# Mutating a nanobody against ribosomal protein uL29

The target is large ribosomal subunit protein uL29 from Trichormus variabilis: MPLPKISEARELSDERLVEEITAVKKQLFQLRLQKATRQLDKPHQFRHARHRLAQLLTVEGERKRAAATQSPQE

The starting binder is a 116-residue nanobody: QVQLVESGGGLVQPGGRLRLSCAASGFTRPIIMAQWYRQSPGTERELVAAIIGHDGETDYGDSVKGRFTISRDNAKTTVYLEMNSLKPEDTATYYCSADDADGTYWGRGTQVTVSS

Here is the predicted structure of the unmutated complex.
């Protein structure tokens, strides 16, 4: 299973970005719970979810910095 | 090199309190999730508590909800587990775990024993 691409996260609106961050956090909690209860059947889903969340948080940070730069510009 | 070091374990009476600490070092990428697991001999490792993202959203295993609290100090890269109202069934080795995008890392564990 290929890892997610940050370009996919960059296509999201600000509202969708927040929704996706929330969804992936829930997915990670559920995957961790499954592993603790012996039910983890798809270990590559966990790696994919970790990468996805990291990319979404990167895009969130980029947008926050871009907004701050625009506010004080010239 | 990533390293997680747990501390704060020990012997405590039922109803007692302990605070576990997990000092993280060597991460070159942001930590996106951290958690505490526990394990008694002959059982599977059990998720106790998890904390995710910069905002610190938390979740807990059913057996510890309302008694345990996970938190983190981003400035010190330290994760905590505050344990209250301890019961004999909480006796276990407690392991700290943390994730960056590429991997899951584990500490060596600290023993918690709840006994009269």
């Amino acid at each position: 299973m290929p890892l997610p691409k940050i370009s996919e996260a960059r296509e999201l609106s600000d509202e969708r970005l927040v929704e996706e961050i929330t969804a992936v956090k829930k997915q990670l909690f559920q995957l961790r719970l499954q592993k603790a209860t012996r039910q983890l059947d798809k270990p590559h889903q966990f790696r994919h979810a970790r990468h996805r969340l990291a990319q979404l948080l990167t895009v969130e940070g980029e947008r926050k910095r871009a907004a701050a730069t625009q506010s004080p510009q010239e | 090199q990533v390293q997680l070091v747990e501390s704060g374990g020990g012997l405590v009476q039922p109803g007692g309190r302990l605070r576990l600490s997990c000092a993280a070092s060597g991460f070159t990428r942001p930590i996106i999730m951290a958690q505490w697991y526990r394990q008694s001999p002959g059982t599977e490792r059990e998720l106790v508590a998890a904390i995710i993202g910069h905002d610190g959203e938390t979740d807990y295993g059913d057996s510890v909800k309302g008694r345990f609290t996970i938190s983190r100090d981003n400035a010190k890269t330290t994760v905590y587990l505050e344990m209250n109202s301890l019961k004999p069934e909480d006796t276990a080795t407690y392991y700290c775990s943390a994730d960056d995008a590429d991997g899951t890392y584990w500490g060596r564990g600290t023993q918690v024993t709840v006994s009269s």

The site is mostly helical. Hydrophobic target residues, including Leu28, Phe29, Leu33 and Phe46, lie among the basic Lys25, Arg32, Arg47 and Arg50. Numbering runs sequentially along each chain, with no antibody scheme, and CDR1 to CDR3 are the nanobody's binding loops. All structures and outcomes here are computed, and none has been checked by experiment.

## Round 1: Ala50→Arg

Q: What does Ala50→Arg, in the binder's CDR2, do to the starting design?

A: Predicted affinity is lower, and the mutation is dropped. Alanine rests against target Phe29, whereas the arginine variant has no reliable placement. A long, positive side chain probably fits poorly against this ring on a basic surface.

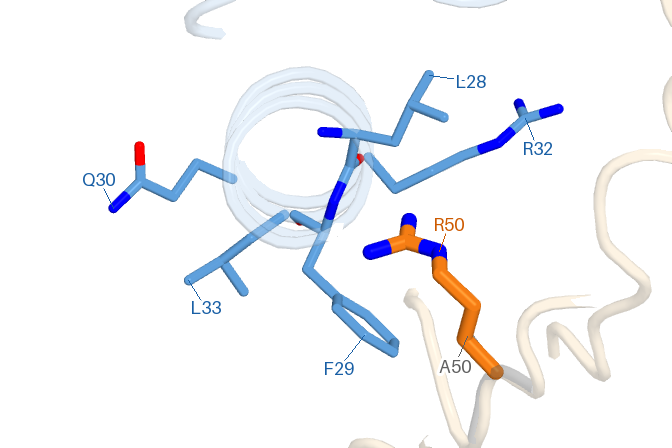
Ala50→Arg overlaid on the earlier pose near target Phe29 and Arg32, with the old side chain gray, the new one orange and target residues blue. The close-ups each come from a single predicted structure, whose polar contacts are dashed; some don't hold up in repeat predictions, and the text doesn't count them.

## Round 2: Asp99→Gly

Q: How does the starting design take Asp99→Gly in CDR3?

A: It is expected to be a weaker binder, so aspartate stays. Asp99 forms a salt bridge with target Arg32 and lies against Phe46 and Arg50. Glycine has no side chain to fill that space, which may be why the modelled complex becomes uncertain.

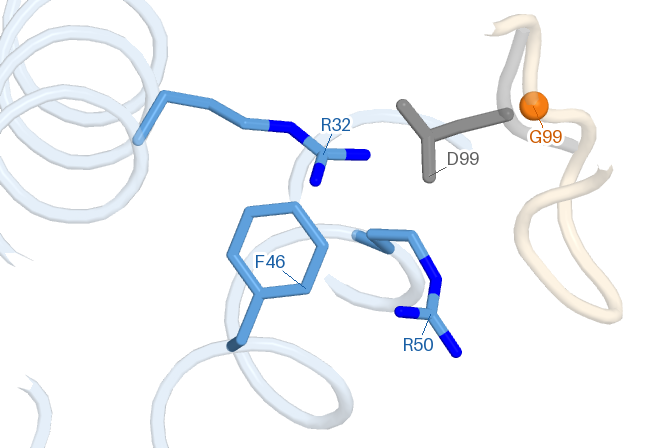
Asp99→Gly overlaid on the earlier pose, with target Arg32, Phe46 and Arg50.

## Round 3: Gly53→Pro and Gly103→Tyr

Q: What follows from Gly53→Pro in CDR2 together with Gly103→Tyr in CDR3?

A: Predicted affinity is far higher, and this becomes the best design so far. Pro53 gives up glycine's faint touch on target Lys25, while Tyr103, like glycine, only grazes target Arg50. Binder Tyr37 gains a hydrogen bond to target Arg32, and binder Ala101 loses its backbone bond to Arg50. These contacts hardly explain the gain. Replacing flexible glycines may steady the loops, but neither mutation can be credited alone.

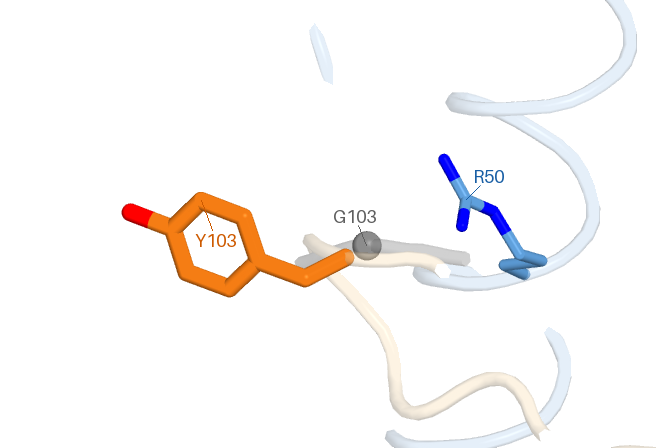
Gly103→Tyr beside target Arg50.

## Round 4: Ile52→Ala

Q: With both mutations carried forward, what does Ile52→Ala do in CDR2?

A: It is predicted to be deleterious and is discarded. Isoleucine spans target Lys25 and Phe29, but alanine reaches only Lys25. Among other shifts, binder Met33 leaves target Leu28 and binder His54 loses a hydrogen bond to target Glu60. Hydrophobic bulk over Phe29 seems to matter.

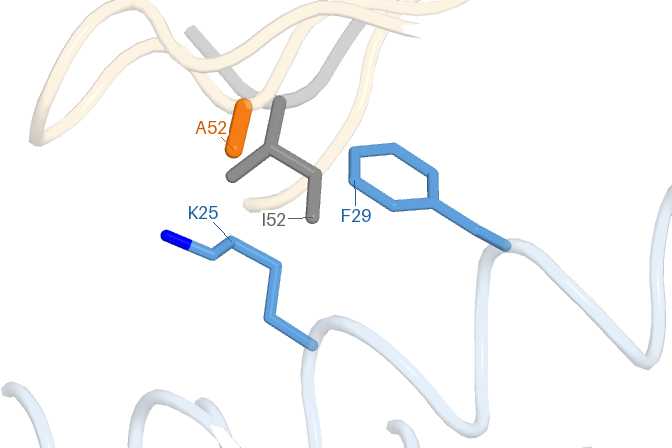
Ile52→Ala with target Lys25 and Phe29.

## Round 5: Glu57→Asp and Asp99→Phe

Q: What about Glu57→Asp in CDR2 combined with Asp99→Phe in CDR3?

A: The pair is predicted to be neutral and is not adopted. Asp57 preserves the salt bridge to target Lys25 and the contact with Phe29. Phe99 sacrifices salt bridges to target Arg32 and Arg50 but still lies against Phe46 and Arg50. Filling that space may matter as much as charge, although the two mutations could offset each other.

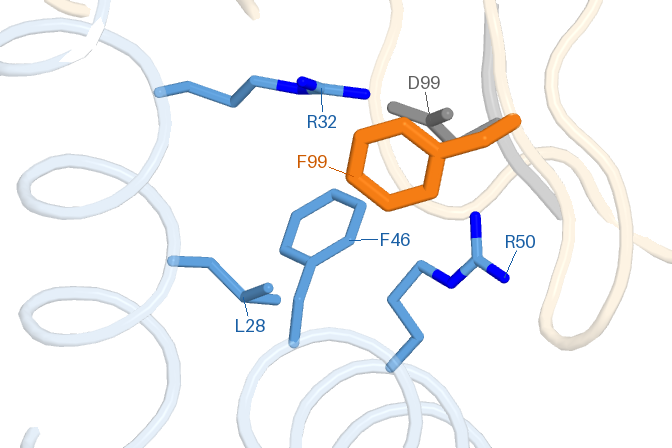
Asp99→Phe among target Leu28, Arg32, Phe46 and Arg50.

## Round 6: Gln35→Lys

Q: How does Gln35→Lys in CDR1 fare?

A: It underperforms in silico, so glutamine remains. Glutamine only brushes target Arg32, whereas lysine presses against it. The closer contact brings positive charges together, a likely source of the penalty.

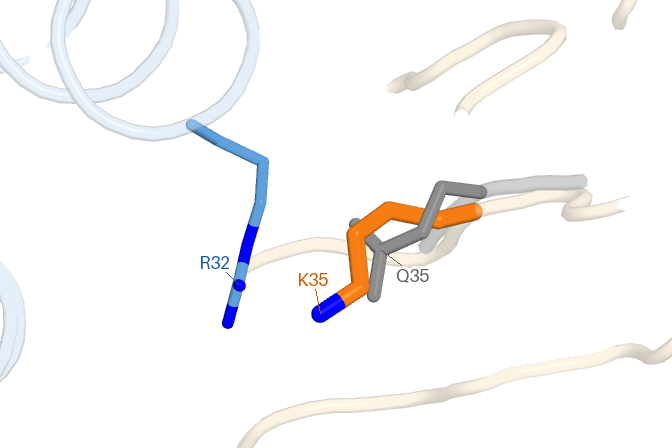
Gln35→Lys beside target Arg32.

## Round 7: Asp100→Gln

Q: Does Asp100→Gln in CDR3 make a difference?

A: Predicted affinity is about the same, and the mutation is left behind. Asp100 has only marginal contact with target Arg50, while Gln100 and binder Ala101 make backbone hydrogen bonds to it. Such bonds need no particular side chain, so the acid appears dispensable.

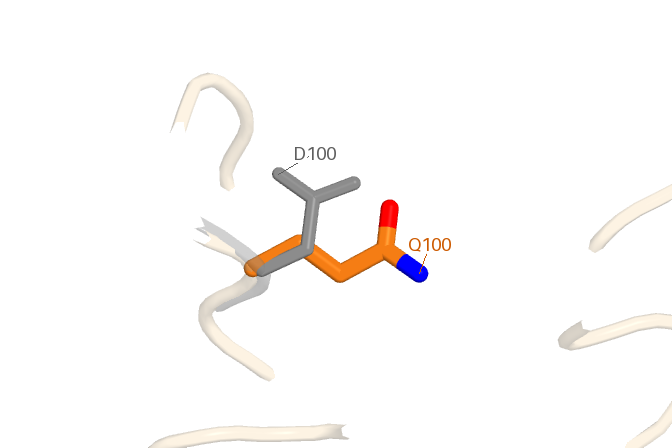
Asp100→Gln, with no target residue near enough to draw.

## Round 8: Asp55→Leu

Q: What comes of Asp55→Leu in CDR2?

A: The variant is expected to be a much weaker binder and is rejected. Aspartate sits against target Lys25 and forms a salt bridge with it. Leucine is similar in shape but uncharged, and its variant finds no dependable binding position. This suggests that the charge pairing matters.

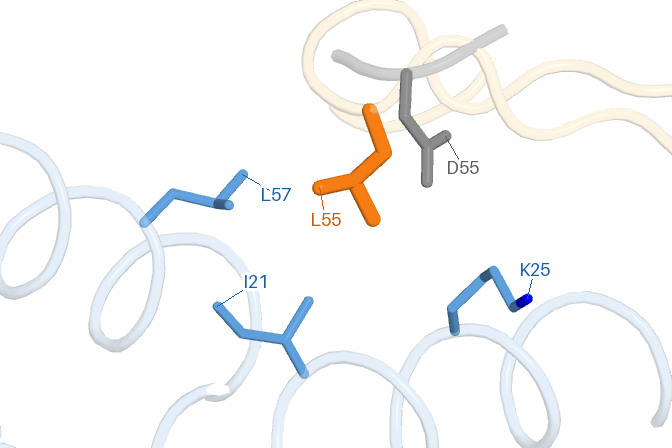
Asp55→Leu with target Ile21, Lys25 and Leu57.

## Round 9: Asp102→Gln

Q: And Asp102→Gln, in CDR3?

A: It performs about equally in silico, so aspartate is retained. A hydrogen bond to target His51 gives way to a backbone bond to target Arg50, plausibly an even trade.

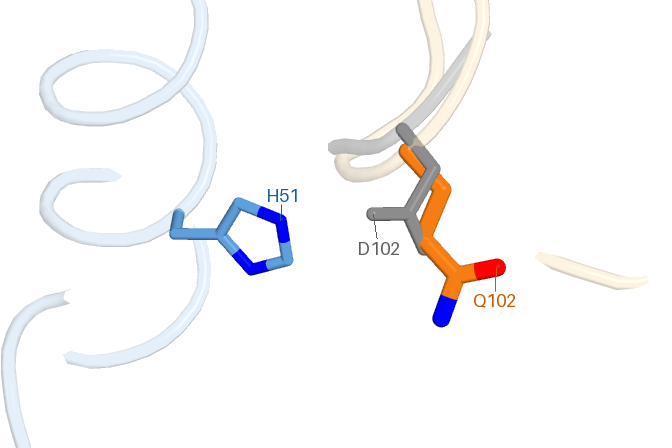
Asp102→Gln beside target His51.

## Round 10: Asp59→Trp

Q: What is the effect of Asp59→Trp in CDR2?

A: It outperforms the best design so far in silico and takes its place. Aspartate touches only target Phe29, while tryptophan covers Leu33 too. Binder Ile32 and Tyr37 also gain contact with target Arg50 and Ala36, respectively. A broad aromatic ring probably suits this hydrophobic patch better than an acid.

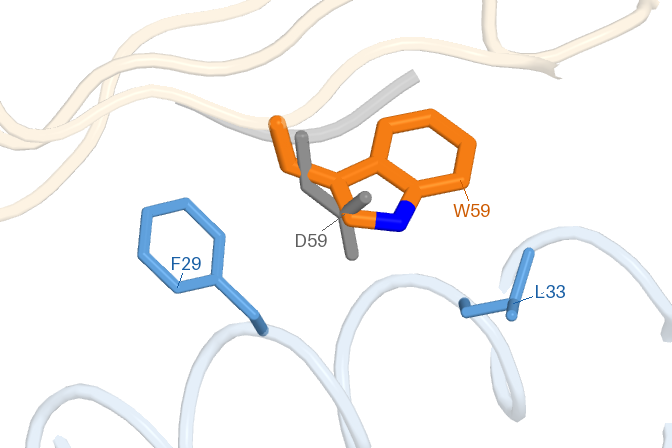
Asp59→Trp with target Phe29 and Leu33.

## Round 11: Asp99→Glu

Q: With Trp59 in place, how does Asp99→Glu compare?

A: Predicted affinity is lower, and Asp99 stays. Glutamate keeps the salt bridges to target Arg32 and Arg50 but loses contact with Phe46, and binder Tyr103 loses a backbone bond to Arg50. Aspartate and phenylalanine both reach Phe46, so fit may count for more than charge alone.

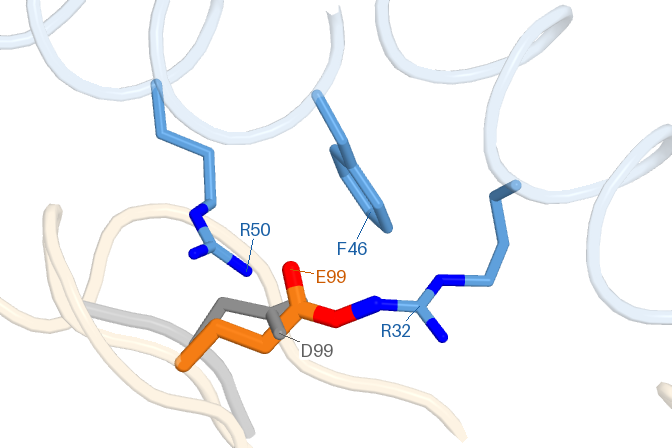
Asp99→Glu with target Arg32, Phe46 and Arg50.

## Round 12: Asp100→Arg

Q: What happens with Asp100→Arg in CDR3?

A: A weaker binder is expected, and the mutation is set aside. In the best design so far, binder Asp100 and Asp102 make backbone bonds to target Arg50, and both vanish with arginine. Since glutamine is tolerated, the trouble may be added positive charge near a basic surface.

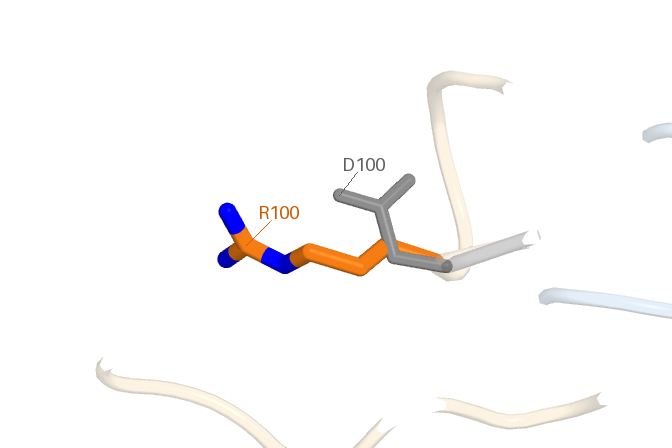
Asp100→Arg, with no target residue within drawing range.

## Round 13: Met33→Phe and Thr104→Phe

Q: How does the binder respond to Met33→Phe in CDR1 plus Thr104→Phe in CDR3?

A: The pair is predicted to be strongly deleterious and is dropped. Met33 nestles against target Leu28, Phe29 and Arg32, while Thr104 skims Arg32, Phe46 and Arg50. With both rings present, the binder cannot be placed reliably. Crowding is plausible, but either mutation could be responsible.

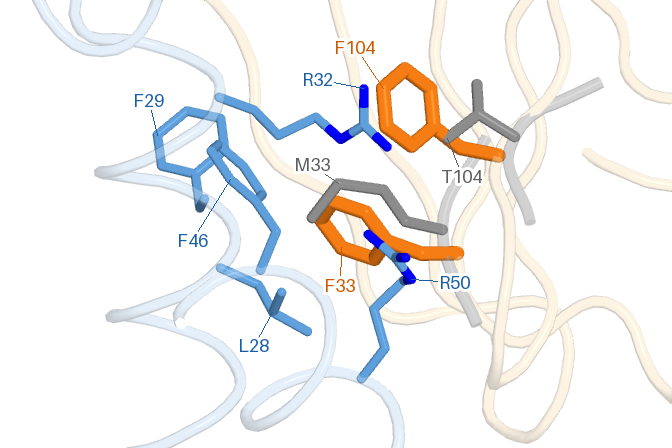
Met33→Phe and Thr104→Phe with target Leu28, Phe29, Arg32, Phe46 and Arg50.

## Round 14: Asp55→Glu

Q: Where does Asp55→Glu in CDR2 lead?

A: This is expected to be a stronger binder and becomes the best design so far. Glutamate keeps the salt bridge to target Lys25, though it approaches the like-charged Glu60. Binder His54 gains hydrogen bonds to Lys25, and binder Ile52 trades target Leu53 for Leu28. The longer acid may let the loop settle better while preserving the charge that leucine lacks.

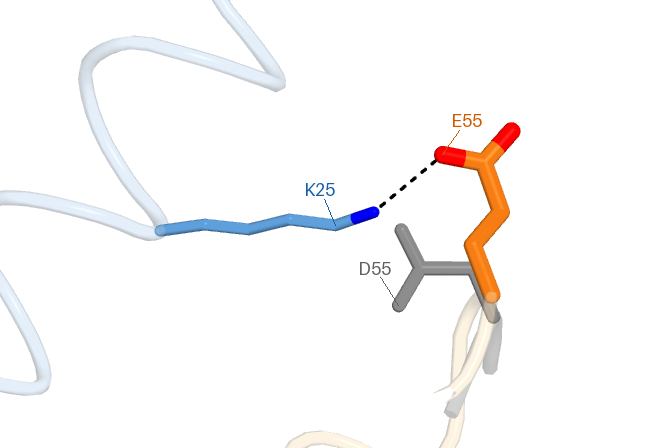
Asp55→Glu beside target Lys25.

## Round 15: Met33→Val

Q: With Glu55 carried forward, what does Met33→Val do in CDR1?

A: Predicted affinity is far lower, so methionine stays. Met33 meets target Leu28, Phe29 and Arg32, whereas the valine variant yields no trustworthy complex. Short, branched valine probably cannot follow that surface as flexible methionine does.

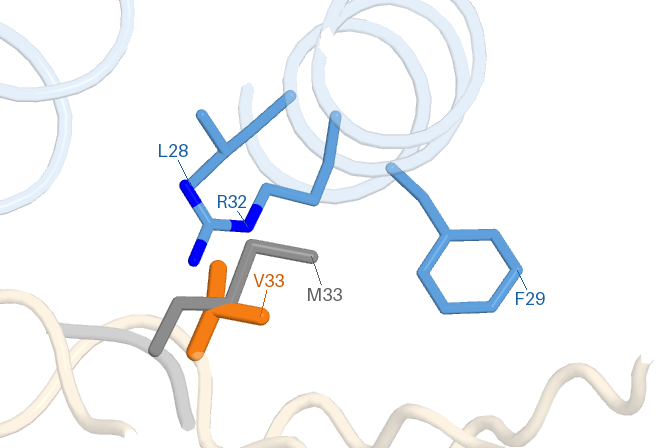
Met33→Val with target Leu28, Phe29 and Arg32.

## Round 16: Ile32→Gly and Thr58→Ile

Q: What results from Ile32→Gly in CDR1 alongside Thr58→Ile in CDR2?

A: The pair underperforms by a wide margin in silico and is discarded. Ile32 leans on target Arg50 and Ala54, while Thr58 scarcely reaches Phe29. The variant's binding position is unresolved. Losing Ile32's bulk is a plausible cause, but the mutations are not tested separately.

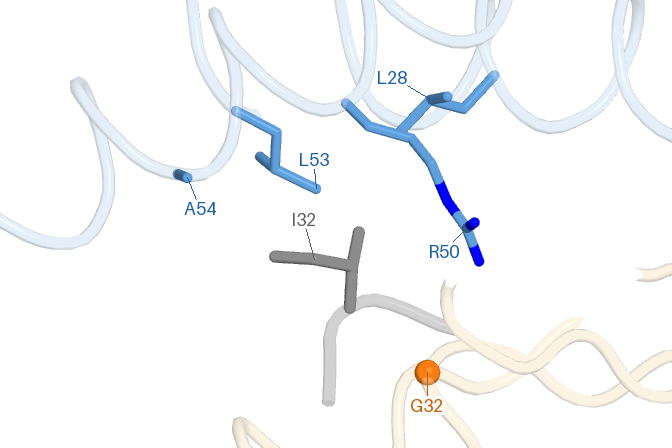
Ile32→Gly with target Leu28, Arg50, Leu53 and Ala54.

## Round 17: Glu57→Tyr

Q: How does Glu57→Tyr in CDR2 turn out?

A: It is predicted to be strongly deleterious, and glutamate is kept. Tyrosine still touches target Lys25 and Phe29 and adds Lys26, but the salt bridge to Lys25 is gone. Aspartate preserves that bridge in round 5, so the extra surface apparently cannot replace the charge.

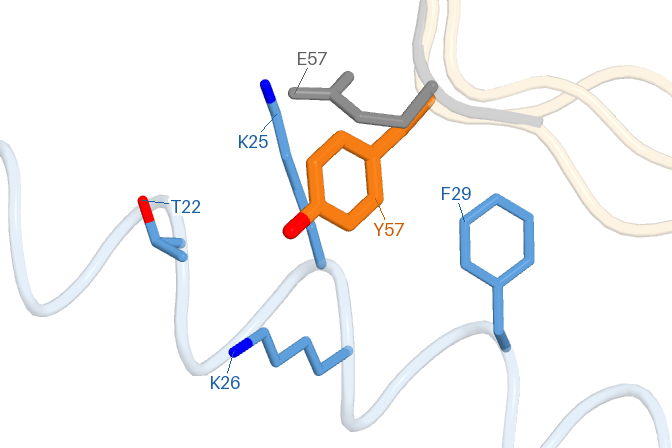
Glu57→Tyr with target Thr22, Lys25, Lys26 and Phe29.

## What this target wants from a binder

The best design overall carries Gly53→Pro, Asp55→Glu, Asp59→Trp and Gly103→Tyr, and its predicted affinity is far above the starting design's: QVQLVESGGGLVQPGGRLRLSCAASGFTRPIIMAQWYRQSPGTERELVAAIIPHEGETWYGDSVKGRFTISRDNAKTTVYLEMNSLKPEDTATYYCSADDADYTYWGRGTQVTVSS

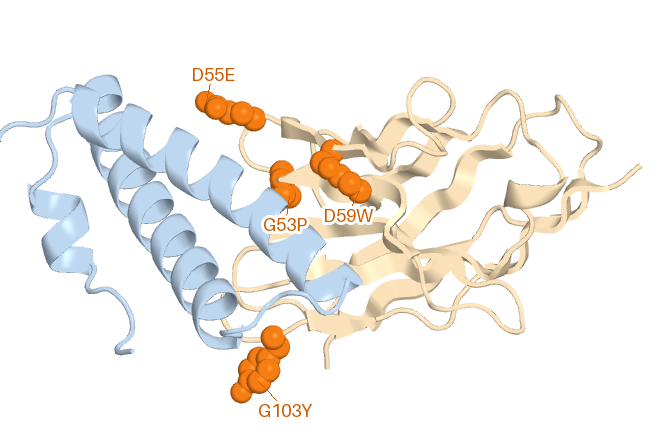
The final complex, with the target pale blue, the binder pale orange and side chains that differ from the start as orange spheres.

The predictions favor hydrophobic cover for target Leu28, Phe29 and Leu33, supplied by the binder's flexible Met33, small Ala50, bulky Ile52 and aromatic Trp59. They favor acids at binder positions 55 and 57 to pair with target Lys25, with glutamate preferred at 55.

Binder position 99 seems to need a side chain that reaches target Phe46, and aspartate does so while also pairing with Arg32 and Arg50. Binder Ile32 and the CDR3 backbone hold Arg50 as well, and positions 100 and 102 each tolerate glutamine. Pro53 and Tyr103 are favored as a pair.

The predictions argue against positive charge at binder positions 35, 50 and 100, against shrinking Met33, Ile52 or Asp99, and against trading the acids around target Lys25 for hydrophobic bulk.